# Changing a minibinder against a Cyanophyceae HTH cro/C1-type domain-containing protein

Target sequence: MVTSTDVRVIPLRDVLRAVMEEYAIRASELSAKSGVPESSISKFLSGSSDLRTTDVDAIRTALPDEARMHLLQLLGHCGSVPVDENARLLLVLSGIREYAQMCSTAQFQEVLGAIIEGRAKALEHA

Starting binder: SKEKERQLRIFNRRFNKYKRIVERAAKRAKREGKSDKIIREKEDFLGIMEIIKAMFEDFVANN

Predicted starting complex, target first:
């Protein structure tokens, strides 16, 4: 078990590389969708240069949903809990927090209803 | 408002549906002799559901 004091800052370059490998995403493909020059992406992945914040945002938005969620999962690592489950929980909580700031009554009802439904279905047959 | 009342009705319908499901699951677990942990997990969620309901009612009252 890894405690929170053992968690290192995982470089974005390493996380992005891992996500691109796992989801078979090419730098050229990411360049086309994000508008970030392919050379900028390649230099970032090799460690030759950094990306500007706006380029990072564009790349994140250009990733397929699964890859983007995996990227956020890896960036949100908390060392004492299995990475997958803790990162997934953090992403869900982040989404709920953002939604609650702007949500209508109807939207909040849908979120709370979904939580109740998901847990009730899990408990129905356990 | 009328929209808030509508959302309360929708929420209560969903709430009551799943409350019954969890209550039946807890009763079934007791009949089947499942562990206290399994039974308690279902009963604890019924309590959590009441908290969620109170939270939504409070949200509606204050927004």

All structures and binding outcomes described here are computed predictions, not measurements.

## Variant 1: Ala25Phe + Phe45Gln + Phe59Lys

With Ala25Phe + Phe45Gln + Phe59Lys, computed binding goes down sharply from the starting binder, our first template (the best design so far). In the template, Ala25 meets target Glu124, Phe45 lies against target Arg119 and Leu123, and Phe59 against target Thr105 and Phe108. The variant cannot be placed reliably. Trading two rings for polar side chains may cost packing, though added bulk at 25 could also matter.

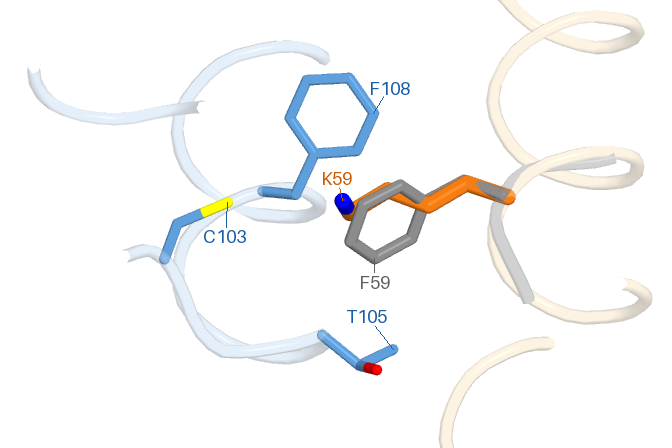
Phe59Lys overlaid on the template's pose near target Cys103, Thr105 and Phe108, with the old side chain gray, the new one orange and target residues blue. Only one of the repeated predictions is pictured each time, with dashes for its possible hydrogen bonds; the text goes by what most predictions agree on, which may be fewer bonds.

## Variant 2: Phe11Asp + Glu41Phe

Phe11Asp + Glu41Phe is far inferior by the score, and its position on the target is uncertain. Binder Phe11 normally rests on target Gln109 and Ile116, where a carboxylate would probably be costly to bury. Binder Glu41 forms a salt bridge with target Arg119, which phenylalanine cannot reproduce.

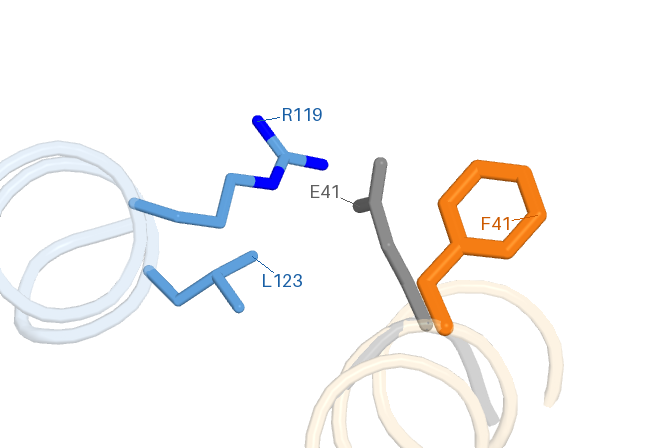
Glu41Phe overlaid on the template's pose, beside target Arg119 and Leu123.

## Variant 3: Glu3Tyr + Phe45Trp

Computed binding goes down with Glu3Tyr + Phe45Trp, and no dependable complex emerges. Binder Glu3 only grazes target Ala106, whereas Phe45 sits against target Arg119 and Leu123. A poor fit of the larger indole is plausible, but the two changes are not separated.

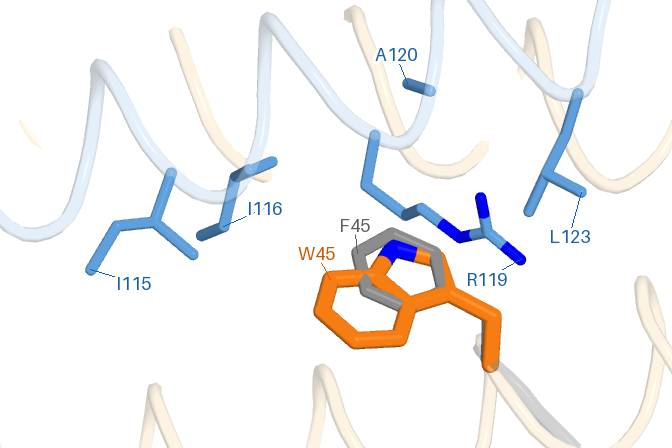
Phe45Trp overlaid on the template's pose, near target Ile116, Arg119 and Leu123.

## Variant 4: Phe45Met + Ile52Leu

Phe45Met + Ile52Leu is inferior by the score. Both changes lie in the binder's second helix: one removes the ring beside target Arg119 and Leu123, and the other moves a branch point beside target Leu112 and Ile116. The variant has no trustworthy placement, which suggests that shape matters here as well as hydrophobicity.

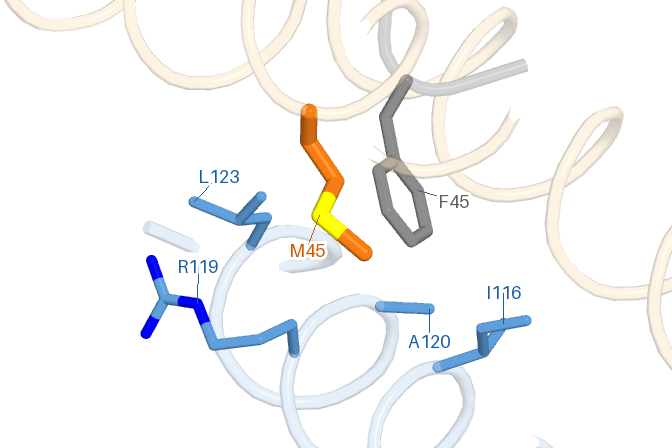
Phe45Met with target Ile116, Arg119, Ala120 and Leu123.

## Variant 5: Phe15Tyr + Tyr18Asp + Phe59His

With Phe15Tyr + Tyr18Asp + Phe59His, computed binding goes up sharply. Binder Tyr15 settles against target Ile116, which Phe15 hardly reaches. The smaller Asp18 keeps the tyrosine's contacts with target Ile116, Glu117 and Ala120. His59 retains packing against target Thr105 and Phe108, adds Ala100, and hydrogen-bonds to the target backbone at Ala100 and Cys103.

Histidine may suit this spot because, where a target helix gives way to a loop, its ring can both pack and offer nitrogens to free backbone groups. Elsewhere, binder Phe45 gains contact with target Leu89, and binder Ile48 with target Asn86 and Leu89. No single change can be credited, and all three enter the template.

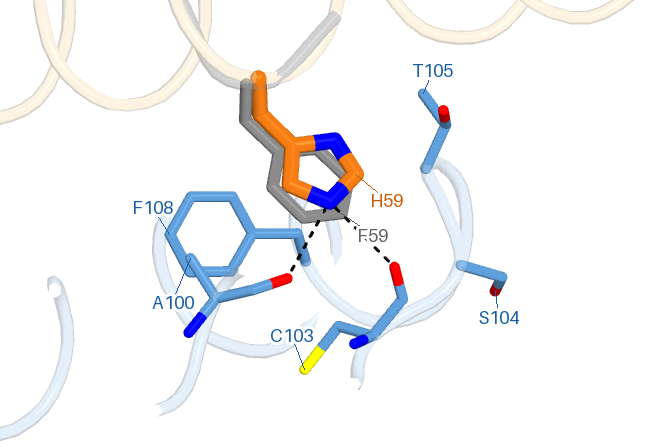
Phe59His, with the old binder overlaid on the new pose, near target Ala100, Cys103, Thr105 and Phe108.

## Variant 6: Gln7Glu + Arg14Phe + Ala25Gly

Against the new template, Gln7Glu + Arg14Phe + Ala25Gly is far inferior by the score, with no reliable pose. Binder Gln7 and Arg14 both hydrogen-bond to target Gln109 in the template, and Arg14 forms a salt bridge with target Glu117. Phenylalanine can make neither bond, glutamate lacks glutamine's donor group, and glycine may loosen the binder helix beside target Glu124.

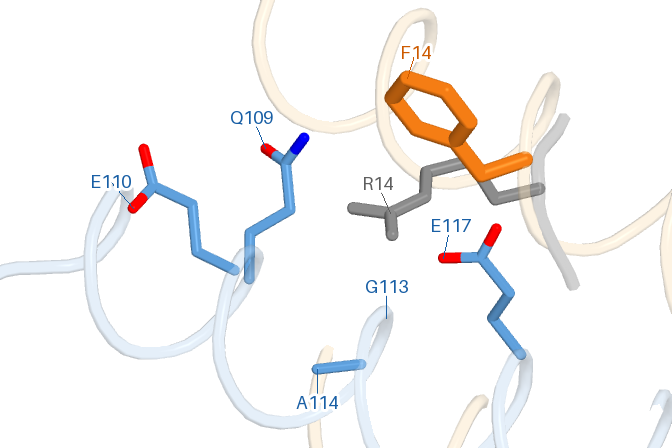
Arg14Phe with target Gln109, Gly113 and Glu117.

## Variant 7: Phe11Leu + Ile21Leu + Met49Leu

Phe11Leu + Ile21Leu + Met49Leu sends computed binding far down and leaves the new contacts unresolved. In the template, binder Phe11 and Met49 reach target Ile116 from different helices, while Ile21 meets target Glu124. Leucine keeps these positions nonpolar but may not fill the same spaces.

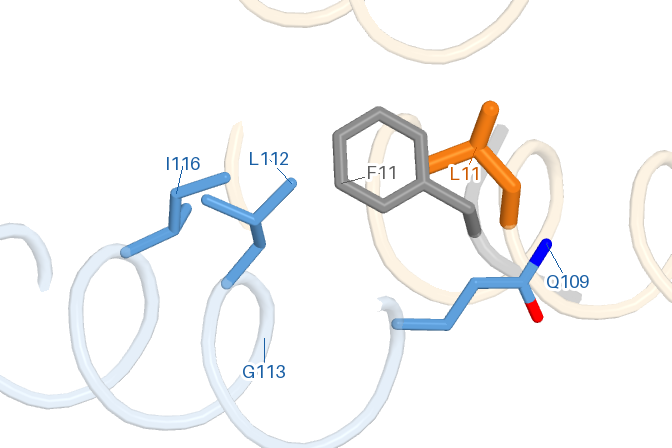
Phe11Leu with target Gln109, Leu112, Gly113 and Ile116.

## Variant 8: Glu3Lys + Tyr15His + Ile51Leu

By the score, Glu3Lys + Tyr15His + Ile51Leu is greatly inferior, and its placement is unclear. Binder Glu3 only brushes target Ala106, as Ile51 does target Leu90 and Arg97. Tyr15 has the firmest contact of the three, with target Ile116, and a smaller, more polar ring may cover that residue less well.

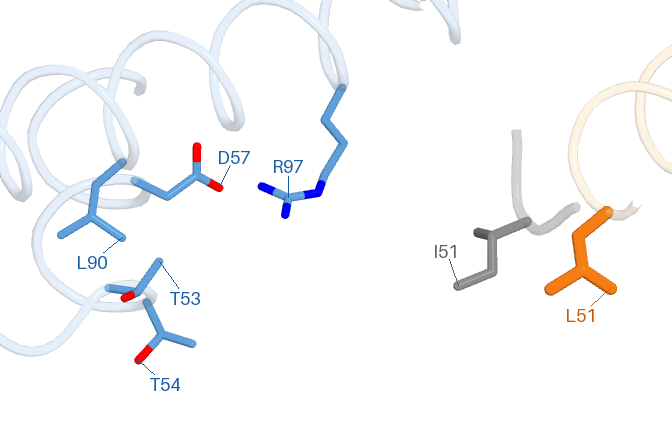
Ile51Leu with target Thr53, Thr54, Asp57, Leu90 and Arg97.

## Variant 9: Asp18Glu + Arg40Trp

Computed binding goes down steeply with Asp18Glu + Arg40Trp. Binder Glu18 keeps the same neighbors, but its longer side chain brings negative charge close to target Glu117, suggesting repulsion. Neither residue at binder position 40 has a lasting target contact.

Binder Tyr15 also loses target Ile116, and Glu41 loses target Arg119 and Leu123. New contacts from binder Lys4 and His59 to target Thr105, and from Phe11 to target Leu112, apparently do not compensate.

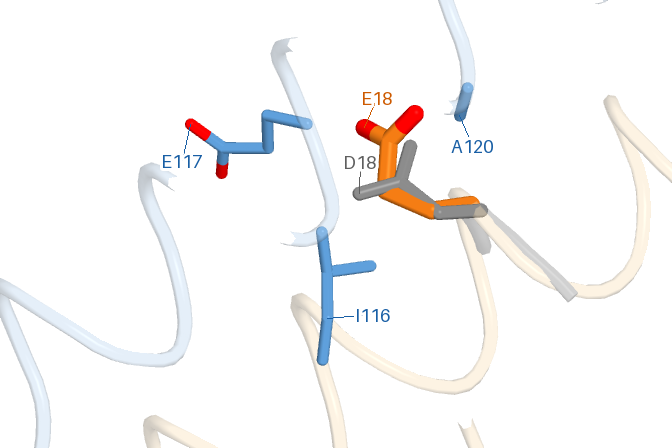
Asp18Glu with target Ile116, Glu117 and Ala120.

## Variant 10: Phe11Leu + Glu41Ala + Val60Ala

Phe11Leu + Glu41Ala + Val60Ala proves far inferior by the score and yields no convincing complex. All three binder side chains shrink, removing the ring against target Gln109 and Ile116, the charge paired with target Arg119, and some bulk at the edge of target Thr105. The first two losses seem the likelier causes.

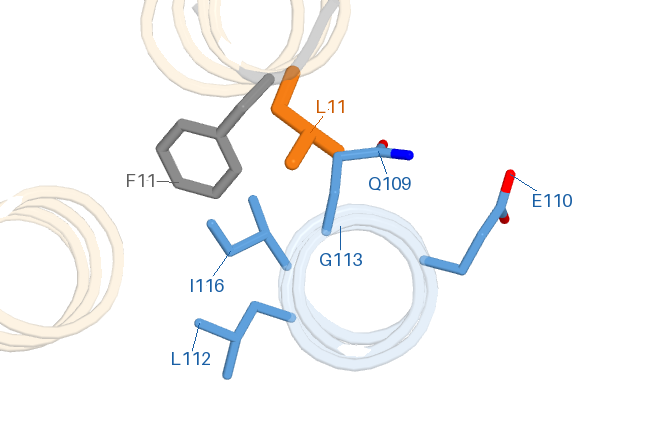
Phe11Leu overlaid on the template's pose, near target Gln109, Leu112 and Ile116.

## Variant 11: Ala26Val + Asp44Glu

Ala26Val + Asp44Glu is superior by the score. The contacts do not explain why: binder position 26 has no consistent target partner, and position 44 only skims target Asn86, before and after. Glutamate generally favors helices more than aspartate does, so it might steady the binder's second helix. Both changes join the template.

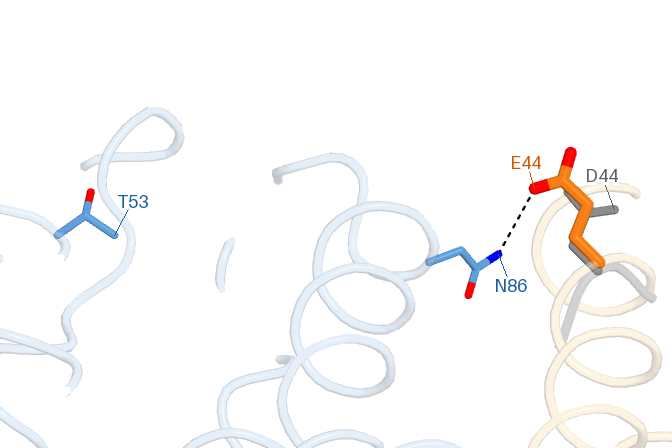
Asp44Glu with target Thr53 and Asn86.

## Variant 12: Glu3His + Ile38Phe

With Glu3His + Ile38Phe, computed binding goes down from the updated template. Binder position 3 stays at the fringe of target Ala106, while Phe38 turns a faint contact with target Ala126 into packing. These contacts offer no reason for the decline, and they show that extra packing need not improve a design.

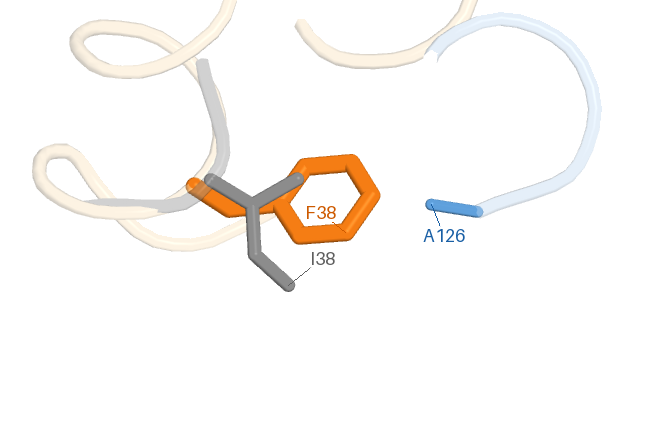
Ile38Phe with target Ala126.

## Variant 13: Val22Leu + Glu41His

Val22Leu + Glu41His comes out inferior by the score. Binder position 22 shifts from target Ala120 to Leu123. His41 hydrogen-bonds to target Asn86 and Arg119 but gives up the salt bridge and the contact with target Leu123, while binder Phe45 loses target Ala120. The new hydrogen bonds may be a poor exchange for a charge pair.

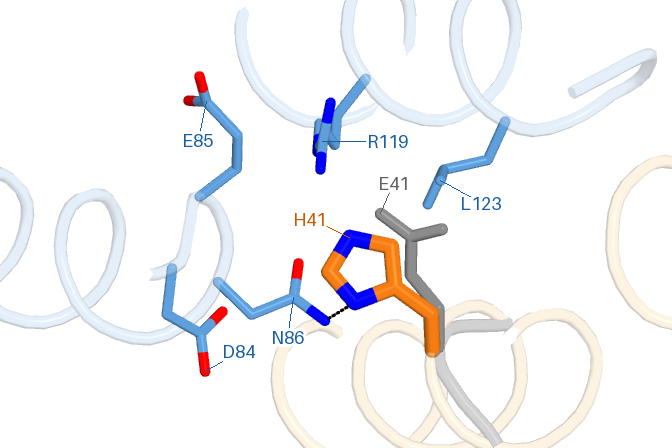
Glu41His, with the old binder overlaid on the new pose, near target Asn86, Arg119 and Leu123.

## Variant 14: Glu41Leu + His59Ile

Glu41Leu + His59Ile takes computed binding down by a large margin, and the pose becomes uncertain. These nonpolar binder side chains can supply neither the salt bridge to target Arg119 nor the hydrogen bonds to the target backbone at Ala100 and Cys103. Either loss could contribute.

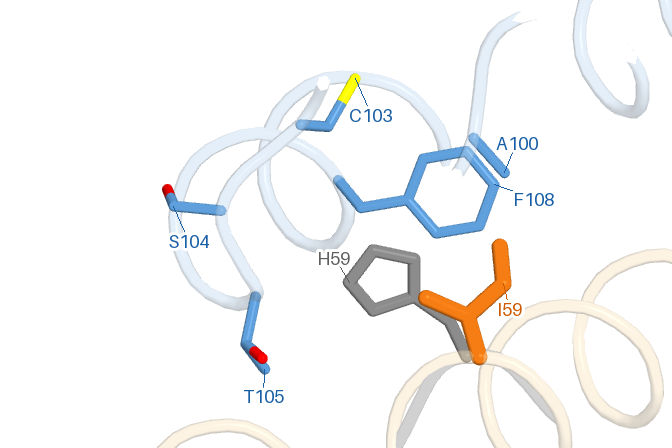
His59Ile overlaid on the template's pose, near target Ala100, Cys103, Thr105 and Phe108.

## Variant 15: Gln7Tyr + Glu41Gln

By the score, Gln7Tyr + Glu41Gln is inferior. Binder Tyr7 still rests on target Thr105 and Ala106 but lacks the hydrogen bond to target Gln109. Gln41 keeps its contacts with target Asn86 and Leu123 but not the salt bridge. Binder Arg14 also loses its bond to target Gln109, and Phe56 its contact with target Phe108. Packing alone seems insufficient at the changed positions.

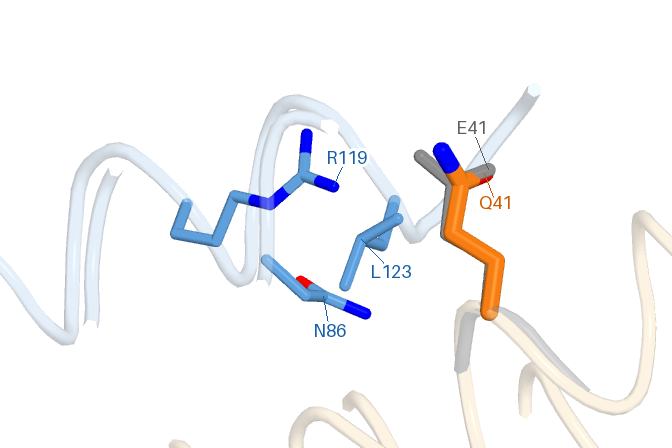
Glu41Gln, with the old binder overlaid on the new pose, near target Asn86, Arg119 and Leu123.

## Variant 16: Lys34Phe + Ile48Tyr

Computed binding goes far down with Lys34Phe + Ile48Tyr. Phe34, in the binder's loop, gains only a glancing contact with target Ala126, and Tyr48 keeps isoleucine's partners, target Asn86, Leu89 and Leu90. However, binder Glu41 loses its backbone hydrogen bond with target Asn86, and binder Phe45 and Met55 lose target Ala120 and Leu112, respectively. The bulkier tyrosine may be pushing the second helix out of place.

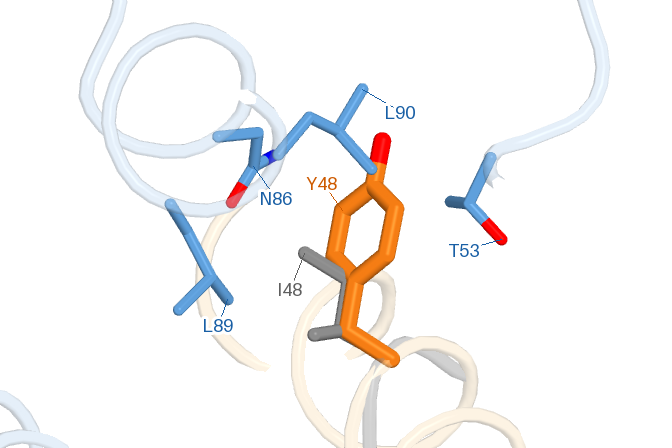
Ile48Tyr, with the old binder overlaid on the new pose, near target Asn86, Leu89 and Leu90.

## Variant 17: Phe11Tyr + Arg14Met

Phe11Tyr + Arg14Met is much inferior by the score and cannot be positioned with confidence. Methionine lacks the group with which binder Arg14 bonds to target Gln109 and Glu117, and tyrosine adds a hydroxyl to the ring beside target Ile116. The lost bonds or a buried hydroxyl could each be costly.

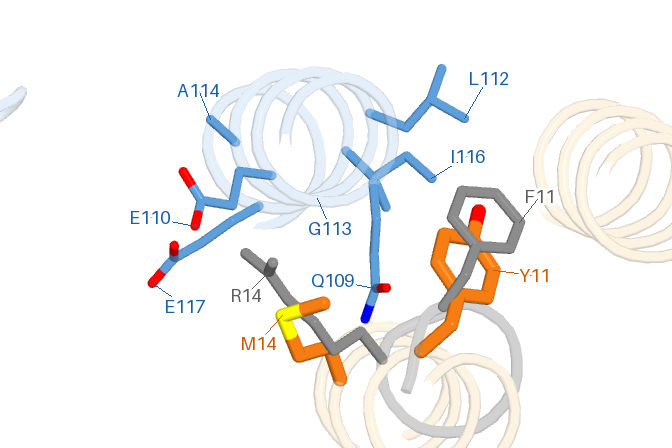
Phe11Tyr + Arg14Met with target Gln109, Gly113, Ile116 and Glu117.

## The final design and what the target wants

The best design is variant 11, which carries Phe15Tyr + Tyr18Asp + Ala26Val + Asp44Glu + Phe59His. It is far superior to the starting binder by the score, and its interface is confidently predicted.

Final binder: SKEKERQLRIFNRRYNKDKRIVERAVKRAKREGKSDKIIREKEEFLGIMEIIKAMFEDHVANN

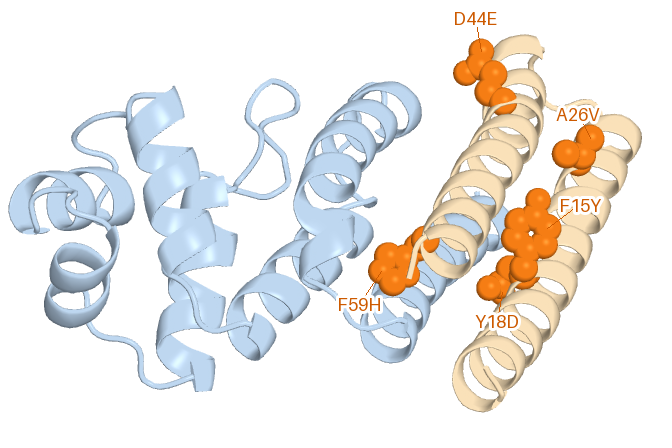
The final complex, with the target pale blue, the binder pale orange and side chains that differ from the start as orange spheres.

The predictions favor a binder whose two helices present a closely fitted hydrophobic face. Aromatic Phe11 and Tyr15 join Met49 and Ile52 around target Ile116. Binder Phe45, Ile48 and Met55 extend the face over target Leu89, Leu90 and Leu93, and Phe56 covers target Phe108 and Leu112.

Around that face, they favor specific polar partners: glutamine at 7 for target Gln109, arginine at 14 for target Gln109 and Glu117, glutamate at 41 for target Arg119, and histidine at 59 for the target backbone at Ala100 and Cys103. Every replacement of Glu41 appears in an inferior variant.

Because changes always come in groups, advice on single positions is an inference. The predictions argue against removing those polar partners, reshaping the rings at 11 and 45, adding bulk at 48, or lengthening the acidic side chain at 18 toward target Glu117.